Client: Which surface does my 73-residue minibinder cover on this nitroreductase domain-containing protein from Burkholderiales?

Target: MKHLTRRFAADLLDDTILSNLLWAANGINRGPDGGRTAPSVLALHEIDIYAVLARGLYRYDPRRHRLDLAVASDLRGLTGCQDFVGDAPLDLVYVADLARMHDITPSQREPFASASAGAIVQNVYLFCAAAGLAVAARGWLNRSALSVEMRLPRDSVPVLAQTVGHFDLSAGAGDAR

Starting binder: QETIDLSKHFKNLISSIFSEKEVEKMLKKAEKILKKYEKLYEKDGKKSTETKVIIAKEDVEYYENMLEMFDLE

Computed backbone of the complex, before any changes:
Amino acid sequence: MKHLTRRFAADLLDDTILSNLLWAANGINRGPDGGRTAPSVLALHEIDIYAVLARGLYRYDPRRHRLDLAVASDLRGLTGCQDFVGDAPLDLVYVADLARMHDITPSQREPFASASAGAIVQNVYLFCAAAGLAVAARGWLNRSALSVEMRLPRDSVPVLAQTVGHFDLSAGAGDAR
Amino acid sequence: QETIDLSKHFKNLISSIFSEKEVEKMLKKAEKILKKYEKLYEKDGKKSTETKVIIAKEDVEYYENMLEMFDLE
């Protein structure tokens, strides 16, 4: 992990940043052609985006442009094993709705959904780079623990996650005395 | 807090990127796709086609709500 992405400030992301981030993650690839350029990856209709905040787990509703509370507890510590993840203001969890993937053989649904979530990860990375935000992909997920704590339906599987926040530059400033 | 409403923030973003006419075109394309899958589902009755109708309806709602943002105030 690069030095600049190891430290996240605890400061909350304001609603404008959060709105733009979620639109970048979700909205760019939902063209009227229903993902005709790359069906599973660019369609992204099989991926639900969850925001893990200190105040709770929220599900993103892109049609109504809002976050709806799903679990009223702080799940940030459960979304990864990396030391800095629990301190950041936002974790995004990408959840595959496998029940939407009727055209994909069951054994291929998770690999295709993971590729779709990877496109989201890349969109978020590019947005954060342009917006001056710190971002880190999660190195590992405990999918069964996440599914339980997020109260996911049977056919929903967490596939990828990202941590987002402001850069915490205080460690560099501390040696100035 | 049960809901975090981001709609006003999205209005500012969308109006900076798209014109109202561009969004109208996106909505018309989404409506054509919905009609296509509705007709197909009427013929074949397949679950996979039903899912495509559901997704197409969600896309129409997405662009309808985006278009309505030009009238917010």

Consultant: Its short strand pairs with the target's strand around L67, its first helix lies across target T16 and W23, and its third meets target H45, R63 and R100. Structures and binding outcomes here are all computed, with no laboratory measurement.

Client: Is a variant with L to F at position 6 and Y to L at position 62 worth pursuing?

Consultant: Yes, it is predicted to bind better, so both mutations carry forward. In the binder's loop, F6 adds target L18, L22 and R66 to leucine's contacts, though backbone hydrogen bonds to target H65 go. In the third helix, L62 gives up tyrosine's hydrogen bond to target W23 and reaches I28. Fuller packing may help, but neither mutation is isolated.

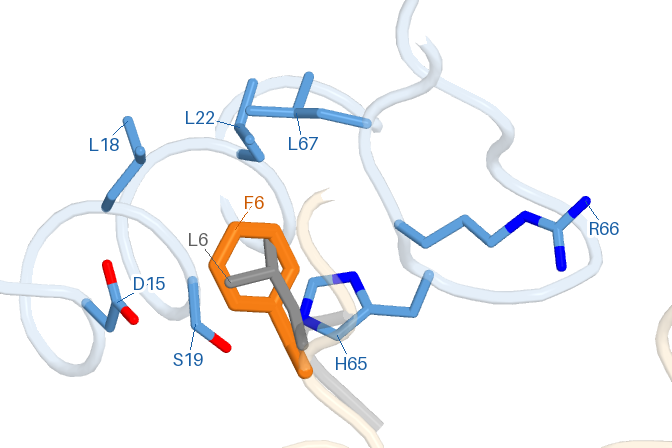
Position 6, L (old, gray) to F (new, orange), with target residues including L18, L22 and H65 in blue. The close-ups each come from a single predicted structure, whose polar contacts are dashed; the description keeps to bonds found in a majority of the models.

Client: How does I to V at position 4 stack up against the best design so far?

Consultant: Roughly level in the prediction, so isoleucine stays. Valine loses target R55 but keeps Y58, L67 and the strand pairing, which apparently suffice.

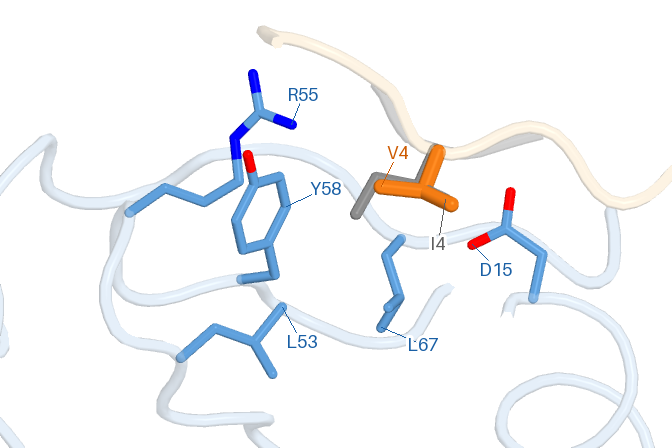
I to V at position 4, with target R55, Y58 and L67.

Client: Do L to W at position 13 and E to V at position 22 make the binder stick better?

Consultant: No, predicted binding is far worse. Binder W13 adds target N20 to W23, and V22, in the second helix, finds target P32. Tryptophan may be too bulky, but the contacts don't explain the drop.

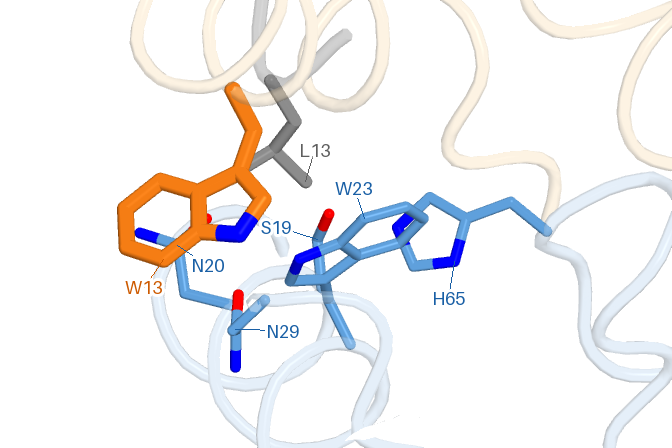
L to W at position 13, with target N20 and W23.

Client: Will I to L at position 4 and F to H at position 18 strengthen engagement?

Consultant: No, it is expected to weaken. Binder L4 keeps isoleucine's partners, and loop residue H18 gains target P32. Elsewhere, binder I17 leaves target W23, and binder T51 loses its hydrogen bond to H102. Either mutation could be responsible.

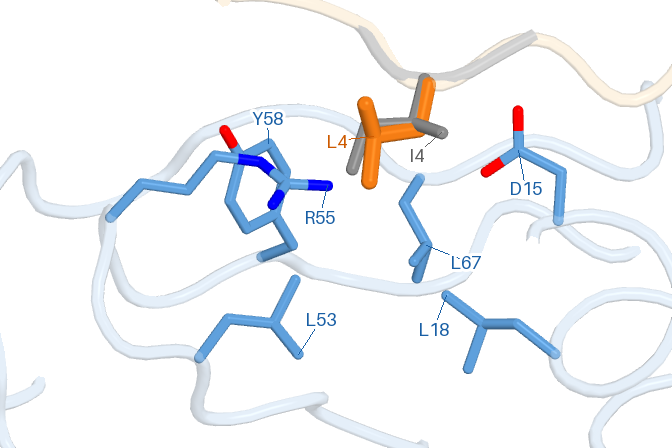
I to L at position 4, with target R55, Y58 and L67.

Client: Were the binder to carry I to D at position 4, how would it fare?

Consultant: Far worse, by prediction. Aspartate loses the packing against target R55, Y58 and L67, and the backbone pairing too. Its charge probably suits this hydrophobic spot poorly.

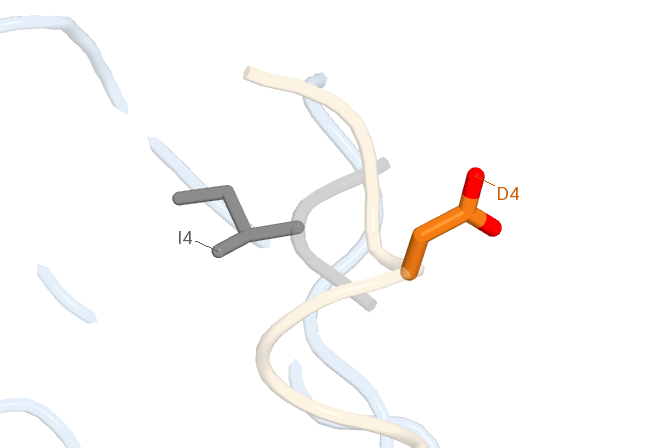
I to D at position 4, with the old binder laid onto the new pose and no target residue close enough to draw.

Client: Is L to E at position 40 worth pursuing?

Consultant: Not for binding, which is predicted to stay about the same. Neither residue makes steady target contact from the second helix.

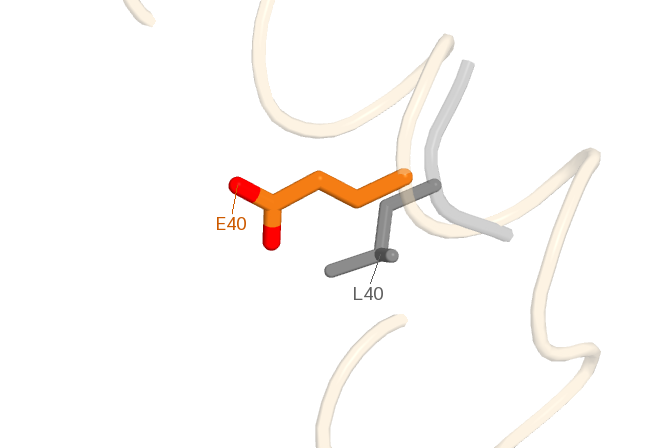
L to E at position 40, with no target residue close enough to draw.

Client: How do L to V at position 13 and E to R at position 58 stack up?

Consultant: Far behind in the prediction. Binder V13 still touches target W23. At 58, glutamate's salt bridge to target R100 gives way to a positive charge near R63 and R100. Repulsion is plausible, though valine may contribute.

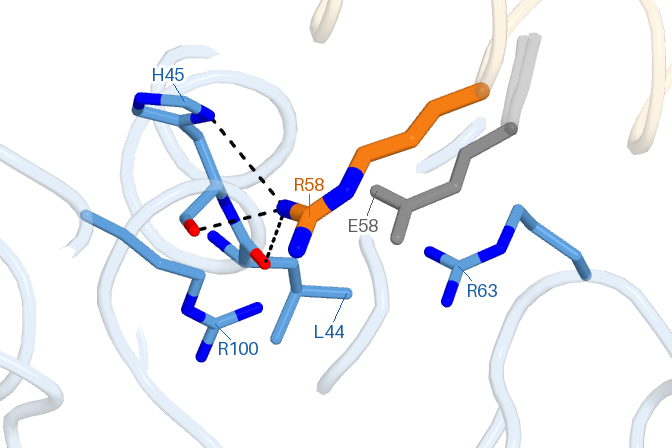
E to R at position 58, with target H45, R63 and R100.

Client: Do I to R at position 55 and E to P at position 58 improve binding?

Consultant: No, modelled binding worsens. Binder R55 gains a hydrogen bond to target H45 and a salt bridge to D103, but P58 loses glutamate's bonds to H45 and R100. Proline may also strain the third helix.

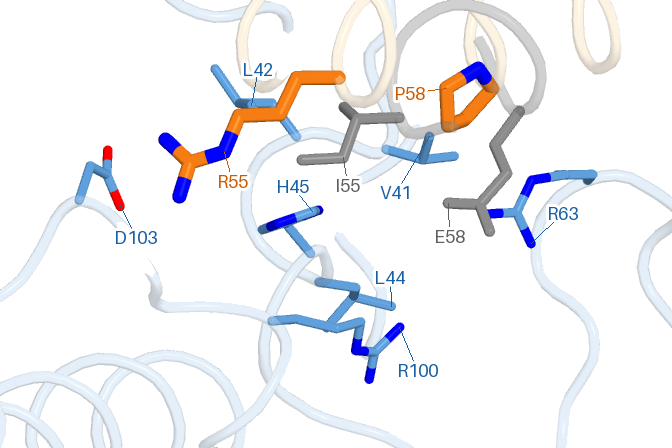
I to R at position 55 and E to P at position 58, with target H45, R100 and D103.

Client: Will L to N at position 13 and E to Q at position 58 let it engage more strongly?

Consultant: No, far less strongly by prediction, with no reliable pose to read contacts from. The pair removes a hydrophobic partner for target W23 and the charge facing R100, and either loss could matter.

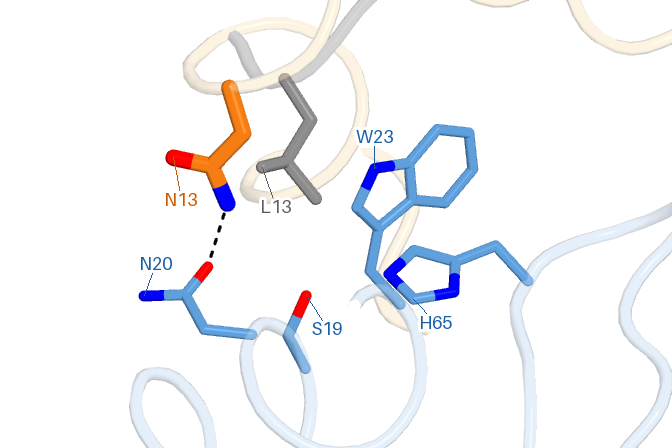
L to N at position 13, with target N20, W23 and H65.

Client: How would it fare with I to V at position 4 and F to V at position 6?

Consultant: Far worse, as modelled. Binder V4 again loses target R55, but was neutral in its own round, which points to position 6. There valine keeps only target L18, S19 and H65, losing D15, L22, R66 and L67, so it is probably too small.

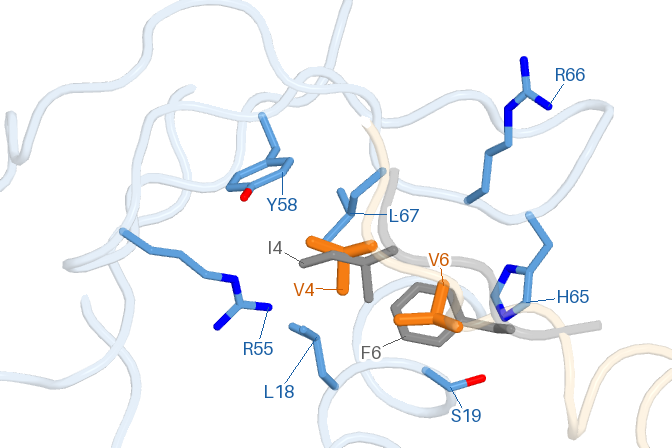
F to V at position 6 and I to V at position 4, with target L18, Y58, H65 and L67.

Client: Are E to D at position 58 and L to I at position 62 worth pursuing?

Consultant: No, predicted binding is worse. The shorter binder D58 forms a salt bridge with target R63 but misses H45 and R100, while I62 trades target I28 for P62. Reach and shape may both matter.

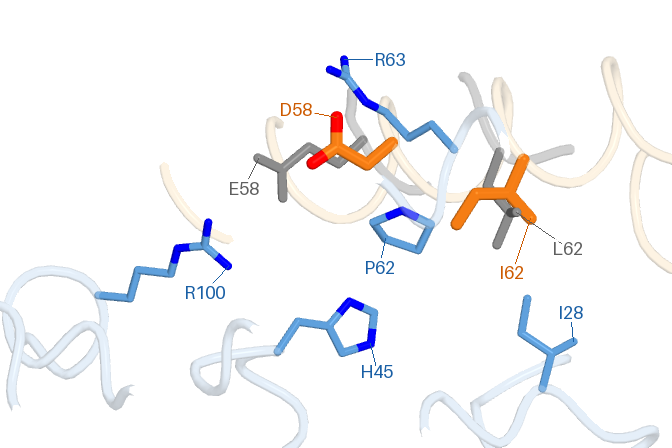
L to I at position 62 and E to D at position 58, with target I28, R63 and R100.

Client: How does L to H at position 62 stack up?

Consultant: Behind the best design so far, by prediction. Histidine hydrogen-bonds to the backbone of target P62 and keeps R63, but loses I28. That hydrophobic contact seems the more valuable.

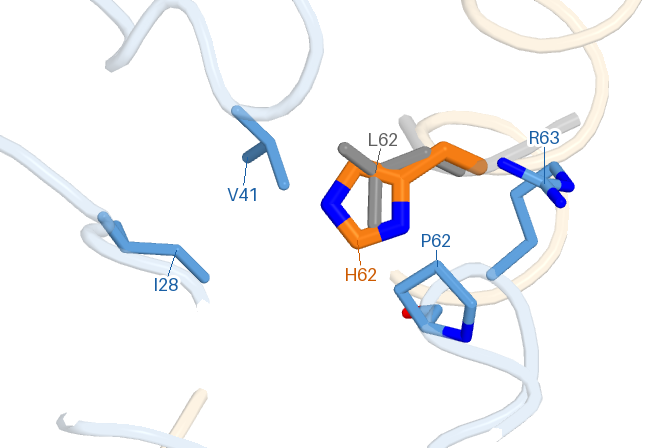
L to H at position 62, with target I28, P62 and R63.

Client: Does E to F at position 2 make it stick better?

Consultant: No, predicted binding stays roughly where it was. Both residues hold target L69 through the backbone, so the side chain seems to matter little.

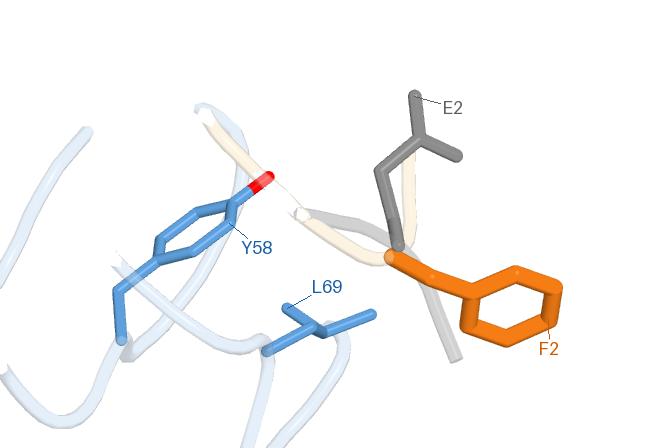
E to F at position 2, with target Y58 and L69.

Client: Will H to Q at position 9 let it engage more strongly?

Consultant: Yes, it is predicted to, and glutamine carries forward. This first-helix residue keeps the hydrogen bond to target T16 and the contact with S19, while leaving D15. The contacts don't explain the gain.

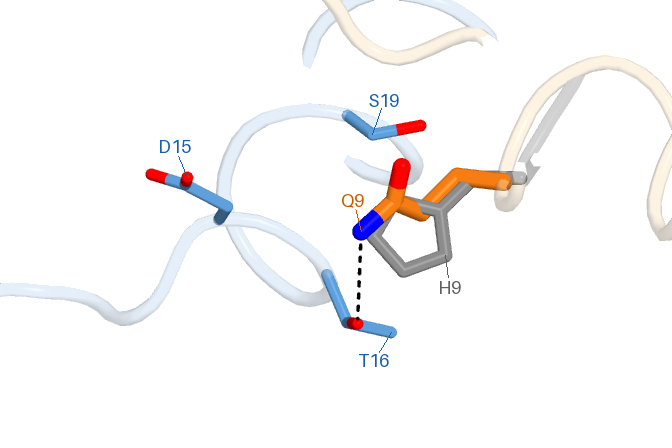
H to Q at position 9, with target D15, T16 and S19.

Client: How would it fare with Q to E at position 9?

Consultant: Likely on par, the prediction says, so glutamine stays. Glutamate makes the same contacts with target T16 and S19, suggesting charge matters little here.

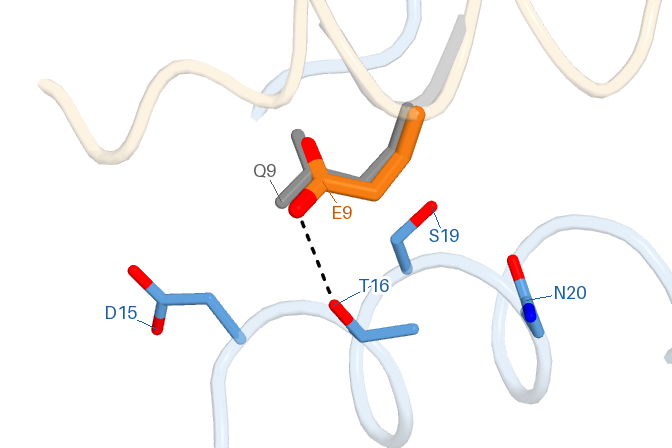
Q to E at position 9, with target T16 and S19.

Client: Which design comes out best overall?

Consultant: The one with F6, Q9 and L62, predicted to bind far better than the start: QETIDFSKQFKNLISSIFSEKEVEKMLKKAEKILKKYEKLYEKDGKKSTETKVIIAKEDVELYENMLEMFDLE

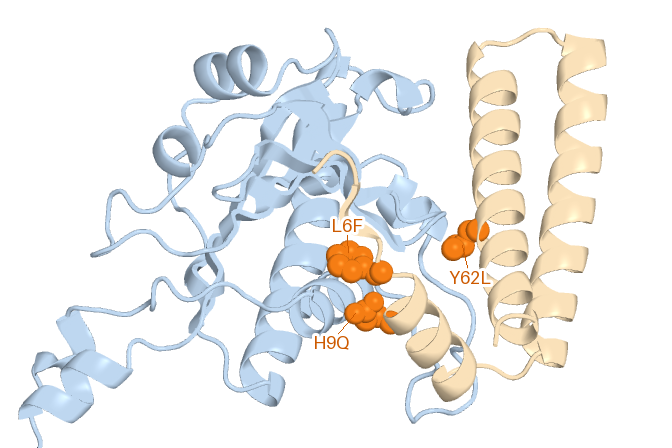
The final complex, with the target pale blue, the binder pale orange and side chains that differ from the start as orange spheres.

Client: What does this target want from a binder?

Consultant: The predictions favor isoleucine or valine at binder position 4 against target Y58 and L67, and phenylalanine at 6 among target L18, L22 and H65. They favor glutamine or glutamate at 9 for target T16, and leucine at 62 for target I28. Keeping binder L13 against target W23, and binder E58 reaching H45 and R100, also looks prudent, although those two were only ever changed in pairs of mutations. Positions 2 and 40 appear tolerant. The predictions argue against aspartate at 4, histidine at 62, probably a small residue at 6, and possibly positive charge or proline at 58.